# An antibody Fv against a Bacteroidales stress-response A/B barrel domain-containing protein

Target sequence: MIKHIVTFKLTGTPAERKEIANKFKDALMALPLTIDVLKSIEVGINENPSENWDIVLTAVVEKMEDVETYAKHPAHVAAAALLAGHKADRACVDYTY

Starting Fv: VH: QVQLVQSGAEVKKPGASVKVSCKASGYTFTAYALHWVRQAPGQGLEWMGYILPLYGKIKYNEKFRGKATMTSDTSASTAYMELSSLRSDDTAVYYCAREEPEEFGLHYWGQGTTVTVSS VL: DIVMTQSPSTLSASVGDRVTITCKASQDIGSSLAWYQQKPGKAPKLLISDSSRLASGVPSRFSGSGSGTEFTLTISSLQPDDFATYFCQQVSGFPYTFGQGTKLEIK

Folding the sequences together gives this model.
């Protein structure tokens, strides 16, 4: 099994970033119903004001090649497009567990 | 293979309008934002806006609000941009380009449509 | 609007040279910067996304670096095919904005 962990730093006022983060979270949480390789997903929105990153997702897939299948799936592509104009940074770690 | 094929060059008089098309193939049209970028002769690139068909989302660069109208026909996998009340300074090459997810770079571009506005 | 300023505006160089083009943002854009190459009469071609991520099919002599407000595109050993105009673009906030371009000419 693979954990695909992605975090985003968003742009905008705190209220704007929270709104975008919530929209993105809602779109991501719907993906297991549509994307067969996506076994589970957890999405967290930062609550610690001393930290600078806004949202983290943990996606679980069976094999490393499934990360690309998930990422290129039309439903995921459309969800990611909600961040357009609101993203400063992205970081990703993929590992076997 | 992803392709974006644009309509042919247009010559227009001031005050007319023009509708440029961008036909997409090789991918799920509704899932990707499709951007419009212009380049006046000898000038740099200028972002005009995008359309994301799945969500019916359109974002304009405020500079072009009222000048440009972006639409799409999902059954034809085609995006359109209409320019109204044309002036000579609307003379440019107009590109459509597909946004890549998460990085938001424009990886796939149409060949460009030259619009010339002259009296 | 976020202003993107490239330097230099024009650069003359020879095949084999190492070339560096810089792009400065008027505010912090994180790593949300892309680089494009454009040849006369052609659409732009994506070289780099997210400041340093090489696009598929782009030769490894191209590299990008930077974060925040200052970014560089480097060509480690210039080839004849590399003479073109280069643009940076910020994609951190709307409206998306491009630098004014850097024309790379043969010396």
């Amino acid at each position: 099994m693979i954990k695909h962990i992605v975090t985003f730093k968003l742009t905008g006022t705190p209220a704007e970033r929270k709104e975008i983060a919530n929209k993105f979270k809602d779109a991501l949480m719907a993906l297991p119903l549509t994307i067969d390789v996506l076994k589970s997903i957890e999405v967290g929105i930062n609550e610690n004001p001393s930290e600078n990153w806004d949202i983290v997702l943990t996606a679980v897939v069976e094999k490393m090649e499934d990360v690309e299948t998930y990422a290129k799936h039309p439903a995921h592509v459309a969800a990611a497009a909600l961040l357009a104009g609101h993203k400063a940074d992205r970081a990703c770690v993929d590992y076997t567990y | 293979q992803v392709q974006l094929v644009q309509s042919g060059a247009e010559v227009k008089k001031p005050g007319a309008s023009v509708k440029v098309s961008c036909k997409a193939s090789g991918y799920t049209f509704t899932a990707y934002a499709l951007h419009w970028v212009r380049q006046a002769p000898g000038q740099g690139l200028e972002w005009m806006g995008y359309i994301l068909p799945l969500y019916g989302k359109i974002k304009y660069n405020e500079k072009f609000r009222g000048k440009a109208t972006m639409t799409s026909d999902t059954s034809a996998s085609t995006a359109y941009m209409e320019l109204s009340s044309l002036r000579s300074d609307d003379t440019a090459v107009y590109y459509c380009a597909r946004e890549e997810p998460e990085e938001f770079g424009l990886h796939y571009w149409g060949q460009g449509t030259t619009v010339t506005v002259s009296s | 609007d976020i202003v993107m300023t490239q330097s230099p505006s024009t650069l003359s160089a020879s095949v084999g040279d190492r070339v560096t083009i810089t792009c400065k943002a008027s505010q912090d854009i994180g790593s949300s910067l892309a680089w494009y190459q454009q040849k006369p009469g052609k659409a732009p071609k994506l070289l780099i996304s997210d400041s340093s991520r090489l696009a598929s099919g782009v030769p490894s002599r191209f590299s990008g670096s930077g974060s925040g407000t200052e970014f560089t595109l480097t060509i480690s050993s210039l080839q004849p095919d590399d003479f073109a105009t280069y643009f940076c673009q910020q994609v951190s906030g709307f409206p998306y904005t491009f630098g004014q371009g850097t024309k790379l000419e043969i010396k």

The site centres on the target's alanine-rich helix, Pro74 to Leu83, and the following loop and strand, which carry Lys87, Asp89 and Arg90. Phe8, Thr11, Phe24 and Ala27 lie alongside.

HC and LC mark the antibody's heavy and light chains; unmarked residues are the target's. Numbering is sequential along each chain. Each round mutates the parent, the best design so far. All structures and outcomes come from computing and comparing predicted interfaces, not from measurement.

## Round 1

What happens with tyrosine in place of HC Leu54, which grazes Ala78 from CDR-H2?

Result: The modelled interface improves, and this design becomes the parent. The ring rests against Ala78, probably covering the small alanine side chain better than leucine can.

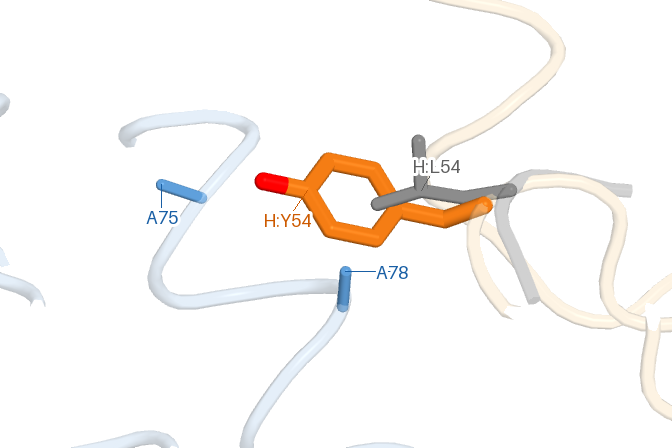
Tyrosine (orange) in place of HC Leu54 (gray), with target residues Ala75 and Ala78 (blue). These views use one predicted model apiece and draw its polar contacts as dashes; the text counts only contacts that most of the models share.

## Round 2

HC Glu103 in CDR-H3 only brushes Lys87. What does arginine in its place do?

Result: The modelled interface holds level, and the parent stays. Arginine also just brushes Lys87, suggesting that charge matters little here.

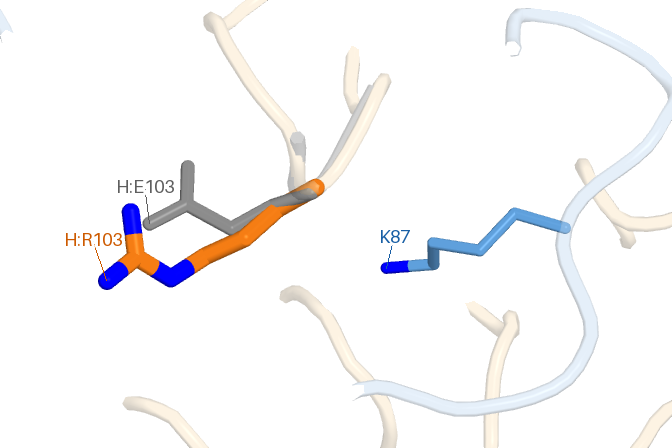
Arginine in place of HC Glu103, with Lys87.

## Round 3

HC Glu102 in CDR-H3 contacts Ala80, forms a salt bridge with Arg90, and hydrogen-bonds to His76 and, through its backbone, Lys87. What if tyrosine takes its place?

Result: The mutation improves the modelled interface and is kept. Tyrosine preserves both hydrogen bonds and nestles among Phe8, Phe24, His76, Ala80, Leu83 and Arg90, while HC Phe104 reaches Ala80. Filling this largely hydrophobic pocket apparently outweighs losing the salt bridge.

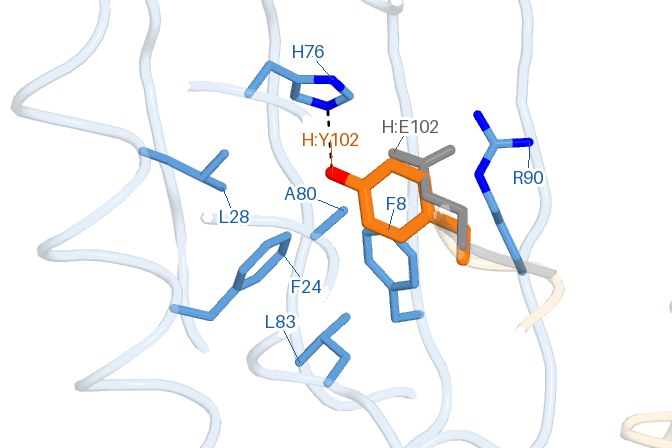
Tyrosine in place of HC Glu102, with Phe8, Phe24, His76, Ala80, Leu83 and Arg90.

## Round 4

What about aspartate in place of HC Glu99, lysine in place of HC Glu103 and arginine in place of LC Asp50? HC Glu99 skims Ala81 and Ala84, HC Glu103 skims Lys87, and LC Asp50 in CDR-L2 forms a salt bridge with Lys87.

Result: The modelled interface deteriorates sharply, so the parent stands. Neither new HC residue holds a contact, and HC Tyr102 loses Leu83 and its bond to Lys87. LC Arg50 pairs with Asp89 but sits near Arg90. Repulsion and the lost Lys87 bridge may contribute, though no mutation is isolated.

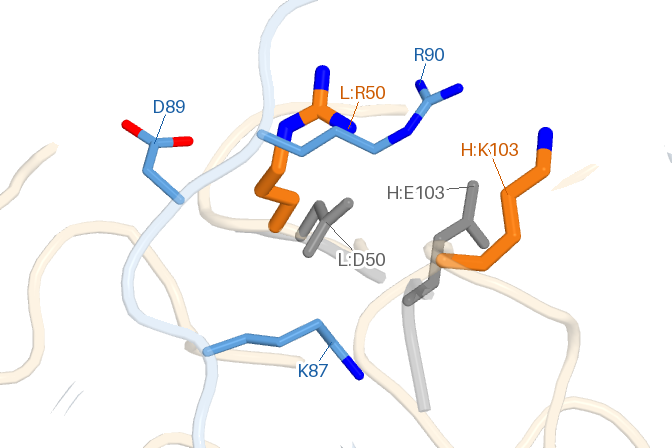
Arginine in place of LC Asp50 and lysine in place of HC Glu103, with Lys87, Asp89 and Arg90.

## Round 5

LC Gly30 in CDR-L1 lightly touches Ala88 and Asp89. How does tyrosine fare in its place?

Result: The modelled interface is about as good, and glycine stays. The ring meets Thr11 and Ala88, but LC Ser31 loses its backbone bonds to Ala88 and Asp89, so gains and losses may cancel.

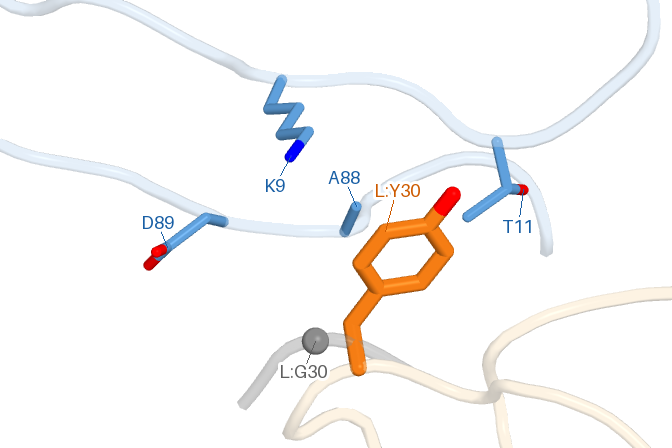
Tyrosine in place of LC Gly30, with Lys9, Thr11, Ala88 and Asp89.

## Round 6

What follows from asparagine in place of HC Ala33, arginine in place of HC Gly56 and alanine in place of LC Ser92? Only the serine has a stable contact, a bond from its backbone to Thr11.

Result: Together they improve the modelled interface, and all are carried forward. HC Asn33 in CDR-H1 hydrogen-bonds to the Ala81 backbone, and the backbones of HC Ala31 and Ala78 also bond. HC Arg56 makes no lasting contact, and LC Ala92 keeps the Thr11 bond. Firmer anchoring on the helix is plausible, but the credit belongs to the set.

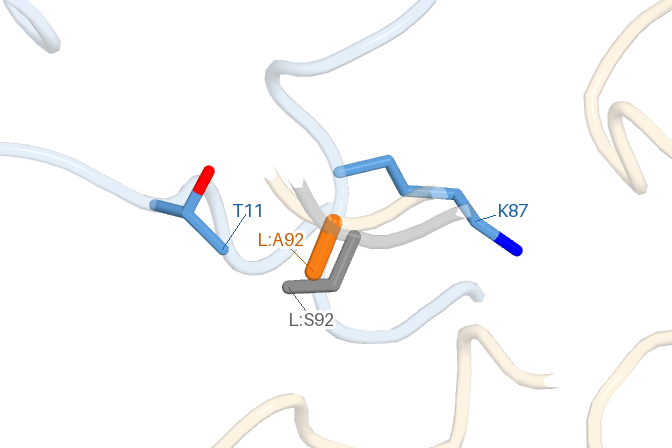
Alanine in place of LC Ser92, with Thr11 and Lys87.

## Round 7

What comes of leucine in place of HC Tyr55, aspartate in place of LC Gly30 and tyrosine in place of LC Gly93? HC Tyr55 lies against Ala78 and Leu82, LC Gly30 grazes Ala88 and Asp89, and LC Gly93 grazes Gly85.

Result: The modelled interface deteriorates greatly, and none is kept. HC Leu55 scarcely reaches Leu82, LC Asp30 pairs with Lys9 but approaches the like-charged Asp89, and LC Tyr93 meets Thr11. Lost helix packing and repulsion may both matter.

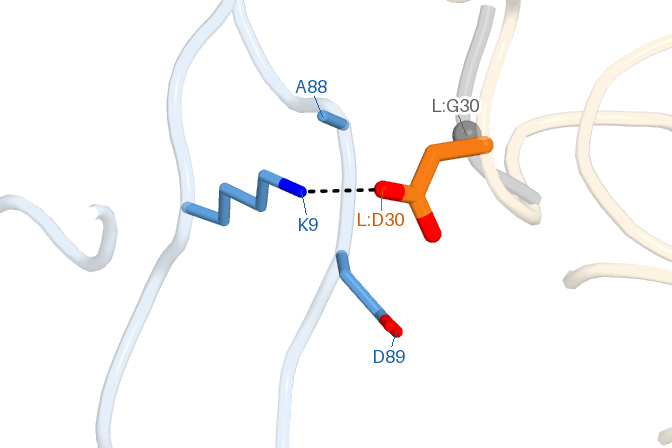
Aspartate in place of LC Gly30, with Lys9, Ala88 and Asp89.

## Round 8

What does methionine do in place of LC Ile29, a CDR-L1 residue that hardly reaches Ala88?

Result: Little changes in the modelled interface, and the parent remains. Methionine is just as peripheral, which probably explains this.

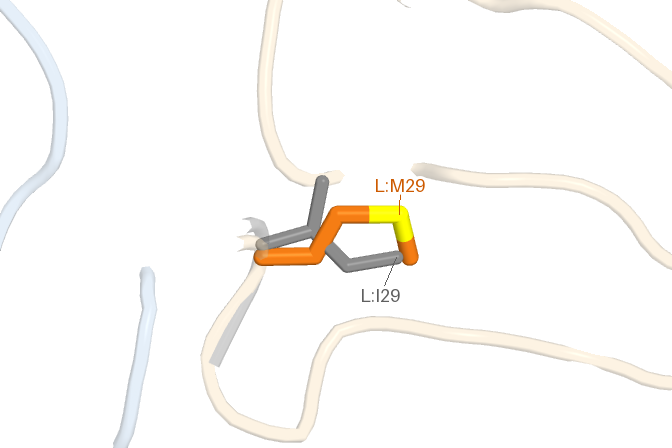
Methionine in place of LC Ile29.

## Round 9

What about tyrosine in place of HC Ala31, phenylalanine in place of HC Tyr55 and leucine in place of HC Tyr102? HC Ala31 contacts Pro74, Val77 and the Ala78 backbone, HC Tyr55 covers Ala78 and Leu82, and HC Tyr102 fills the pocket by Phe8.

Result: This combination is dropped, as the modelled interface deteriorates. HC Tyr31 touches Pro74 and Ala78 without the backbone bond, while HC Phe55 keeps both partners. HC Leu102 loses Phe24, His76, Leu83 and Arg90, making an underfilled pocket a likely but unisolated cause.

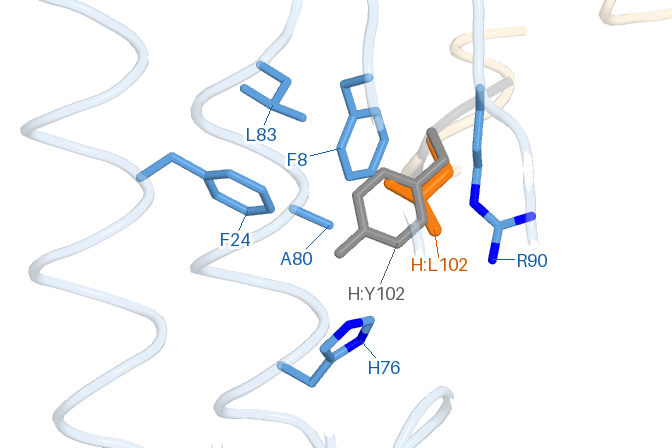
Leucine in place of HC Tyr102, with Phe8, Phe24, His76, Ala80, Leu83 and Arg90.

## Round 10

What happens with aspartate in place of HC Asn33 and arginines in place of HC Tyr54 and HC Tyr55? The asparagine bonds to Ala81, and the rings cover Ala75, Ala78 and Leu82.

Result: The modelled interface deteriorates severely, and the parent is retained. No reliable binding arrangement emerges, so contacts cannot be read. Charged groups presumably suit this nonpolar helix face poorly.

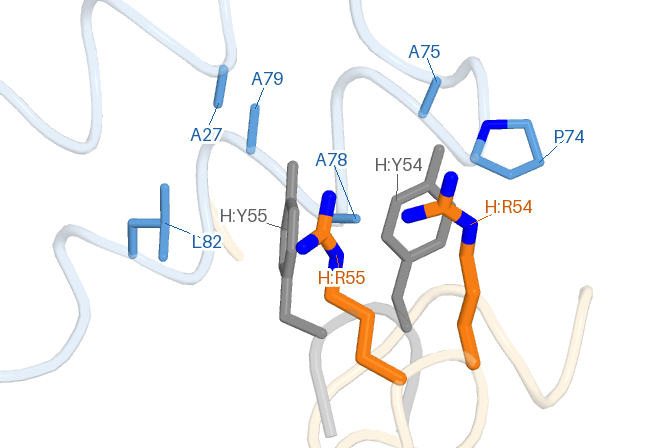
Arginines in place of HC Tyr54 and HC Tyr55, with Ala75, Ala78, Ala79 and Leu82.

## Round 11

LC Phe94 in CDR-L3 lies along Ala84, Gly85 and His86. What if leucine takes its place?

Result: The modelled interface comes out much the same, and phenylalanine stays. Leucine touches only Gly85, but new packing by HC Tyr50 and HC Pro101 may compensate.

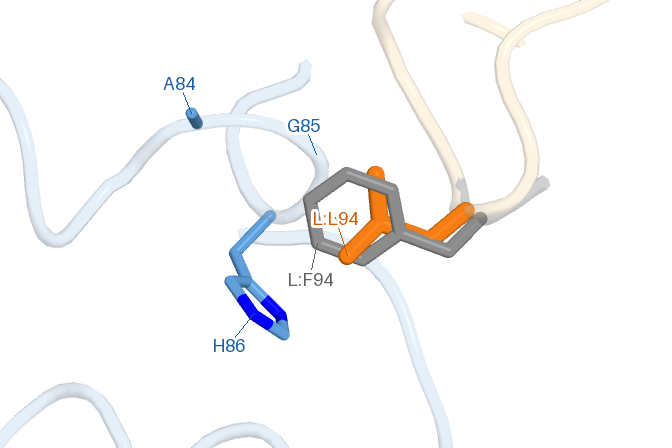
Leucine in place of LC Phe94, with Ala84, Gly85 and His86.

## Round 12

How does leucine alone fare in place of HC Tyr55, the CDR-H2 ring on Ala78 and Leu82?

Result: The modelled interface deteriorates, so tyrosine stays. Leucine holds only Leu82, HC Tyr54 loses Ala75, and HC Ala31 loses its Ala78 bond. A ring seems to span this surface better and steady its neighbours.

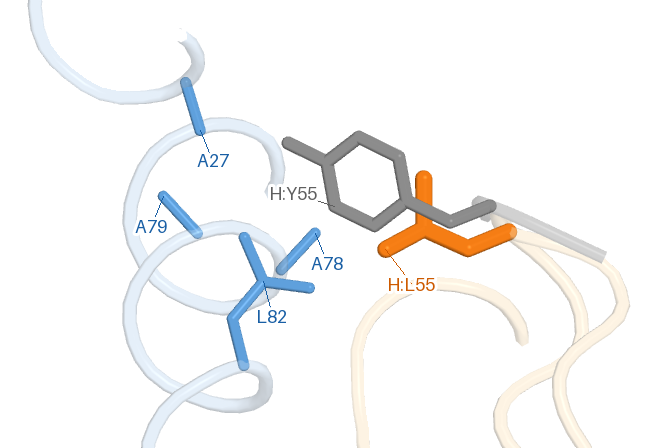
Leucine in place of HC Tyr55, with Ala27, Ala78, Ala79 and Leu82.

## Round 13

LC Ser31 in CDR-L1 hydrogen-bonds to Ala88 and Asp89. What does asparagine in its place do?

Result: With the modelled interface essentially level, the parent stays. LC Ser32 loses its Ala88 bond, but asparagine still bonds to both partners, so either small polar residue appears to serve.

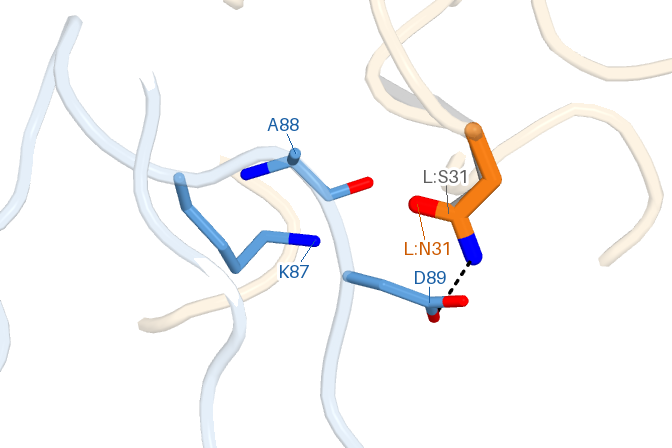
Asparagine in place of LC Ser31, with Lys87, Ala88 and Asp89.

## Round 14

What about leucine in place of LC Gly93, which skims Gly85 from CDR-L3?

Result: The modelled interface neither improves nor deteriorates appreciably, and glycine remains. Leucine reaches Thr11, perhaps too near the rim to matter.

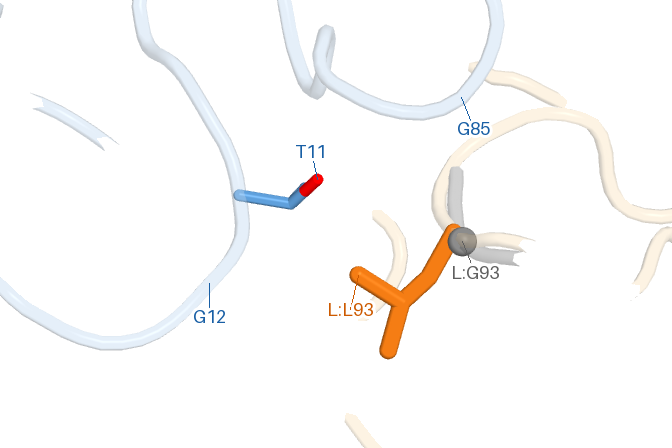
Leucine in place of LC Gly93, with Thr11, Gly12 and Gly85.

## Round 15

HC Glu99 in CDR-H3 makes only glancing contact with Ala84. What if isoleucine takes its place?

Result: The modelled interface deteriorates, and glutamate stays. Isoleucine has no stable target partner, and the contacts do not explain the decline.

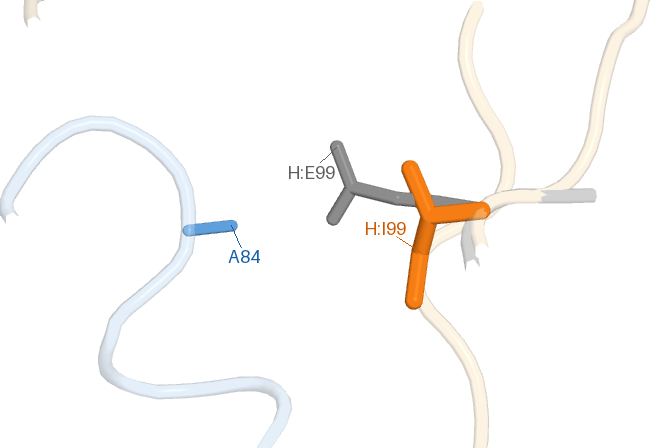
Isoleucine in place of HC Glu99, with Ala84.

## What does this target want from a binder?

The best design combines the mutations of rounds 1, 3 and 6. Its interface is confidently predicted and far better than the starting model's.

Final Fv: VH: QVQLVQSGAEVKKPGASVKVSCKASGYTFTAYNLHWVRQAPGQGLEWMGYILPYYRKIKYNEKFRGKATMTSDTSASTAYMELSSLRSDDTAVYYCAREEPYEFGLHYWGQGTTVTVSS VL: DIVMTQSPSTLSASVGDRVTITCKASQDIGSSLAWYQQKPGKAPKLLISDSSRLASGVPSRFSGSGSGTEFTLTISSLQPDDFATYFCQQVAGFPYTFGQGTKLEIK

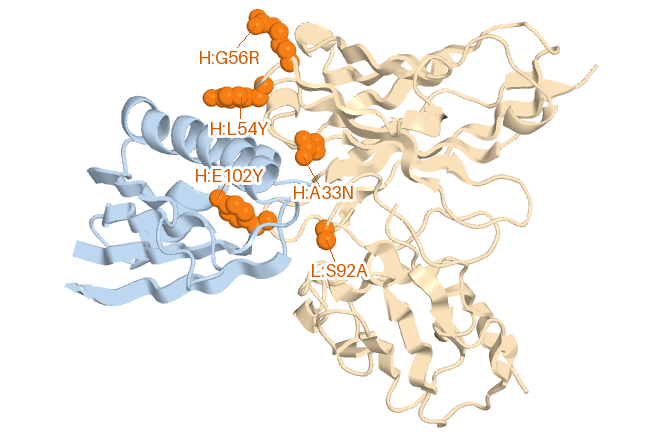
The final complex, with the target pale blue, the binder pale orange and the changed side chains as orange spheres.

The predictions favor aromatic rings around the helix: tyrosine at HC 102 to fill the pocket and bond to His76, and tyrosines at HC 54 and HC 55 over Ala75, Ala78 and Leu82. HC Asn33 adds a bond to the helix backbone, though its benefit is seen only in combination.

Along the loop and strand, the favored design keeps HC Phe104 against Leu83, Ala84 and Lys87, small polar residues at LC 31 and LC 32, and LC Asp50 opposite Lys87. The single mutations at HC 103 and LC 29, 30, 31, 93 and 94 make little difference.

The predictions disfavor leucine at HC 55 and isoleucine at HC 99. Less certainly, because these come only in combinations, they argue against charges facing the nonpolar helix, a smaller residue at HC 102, and like charges beside Asp89 or Arg90.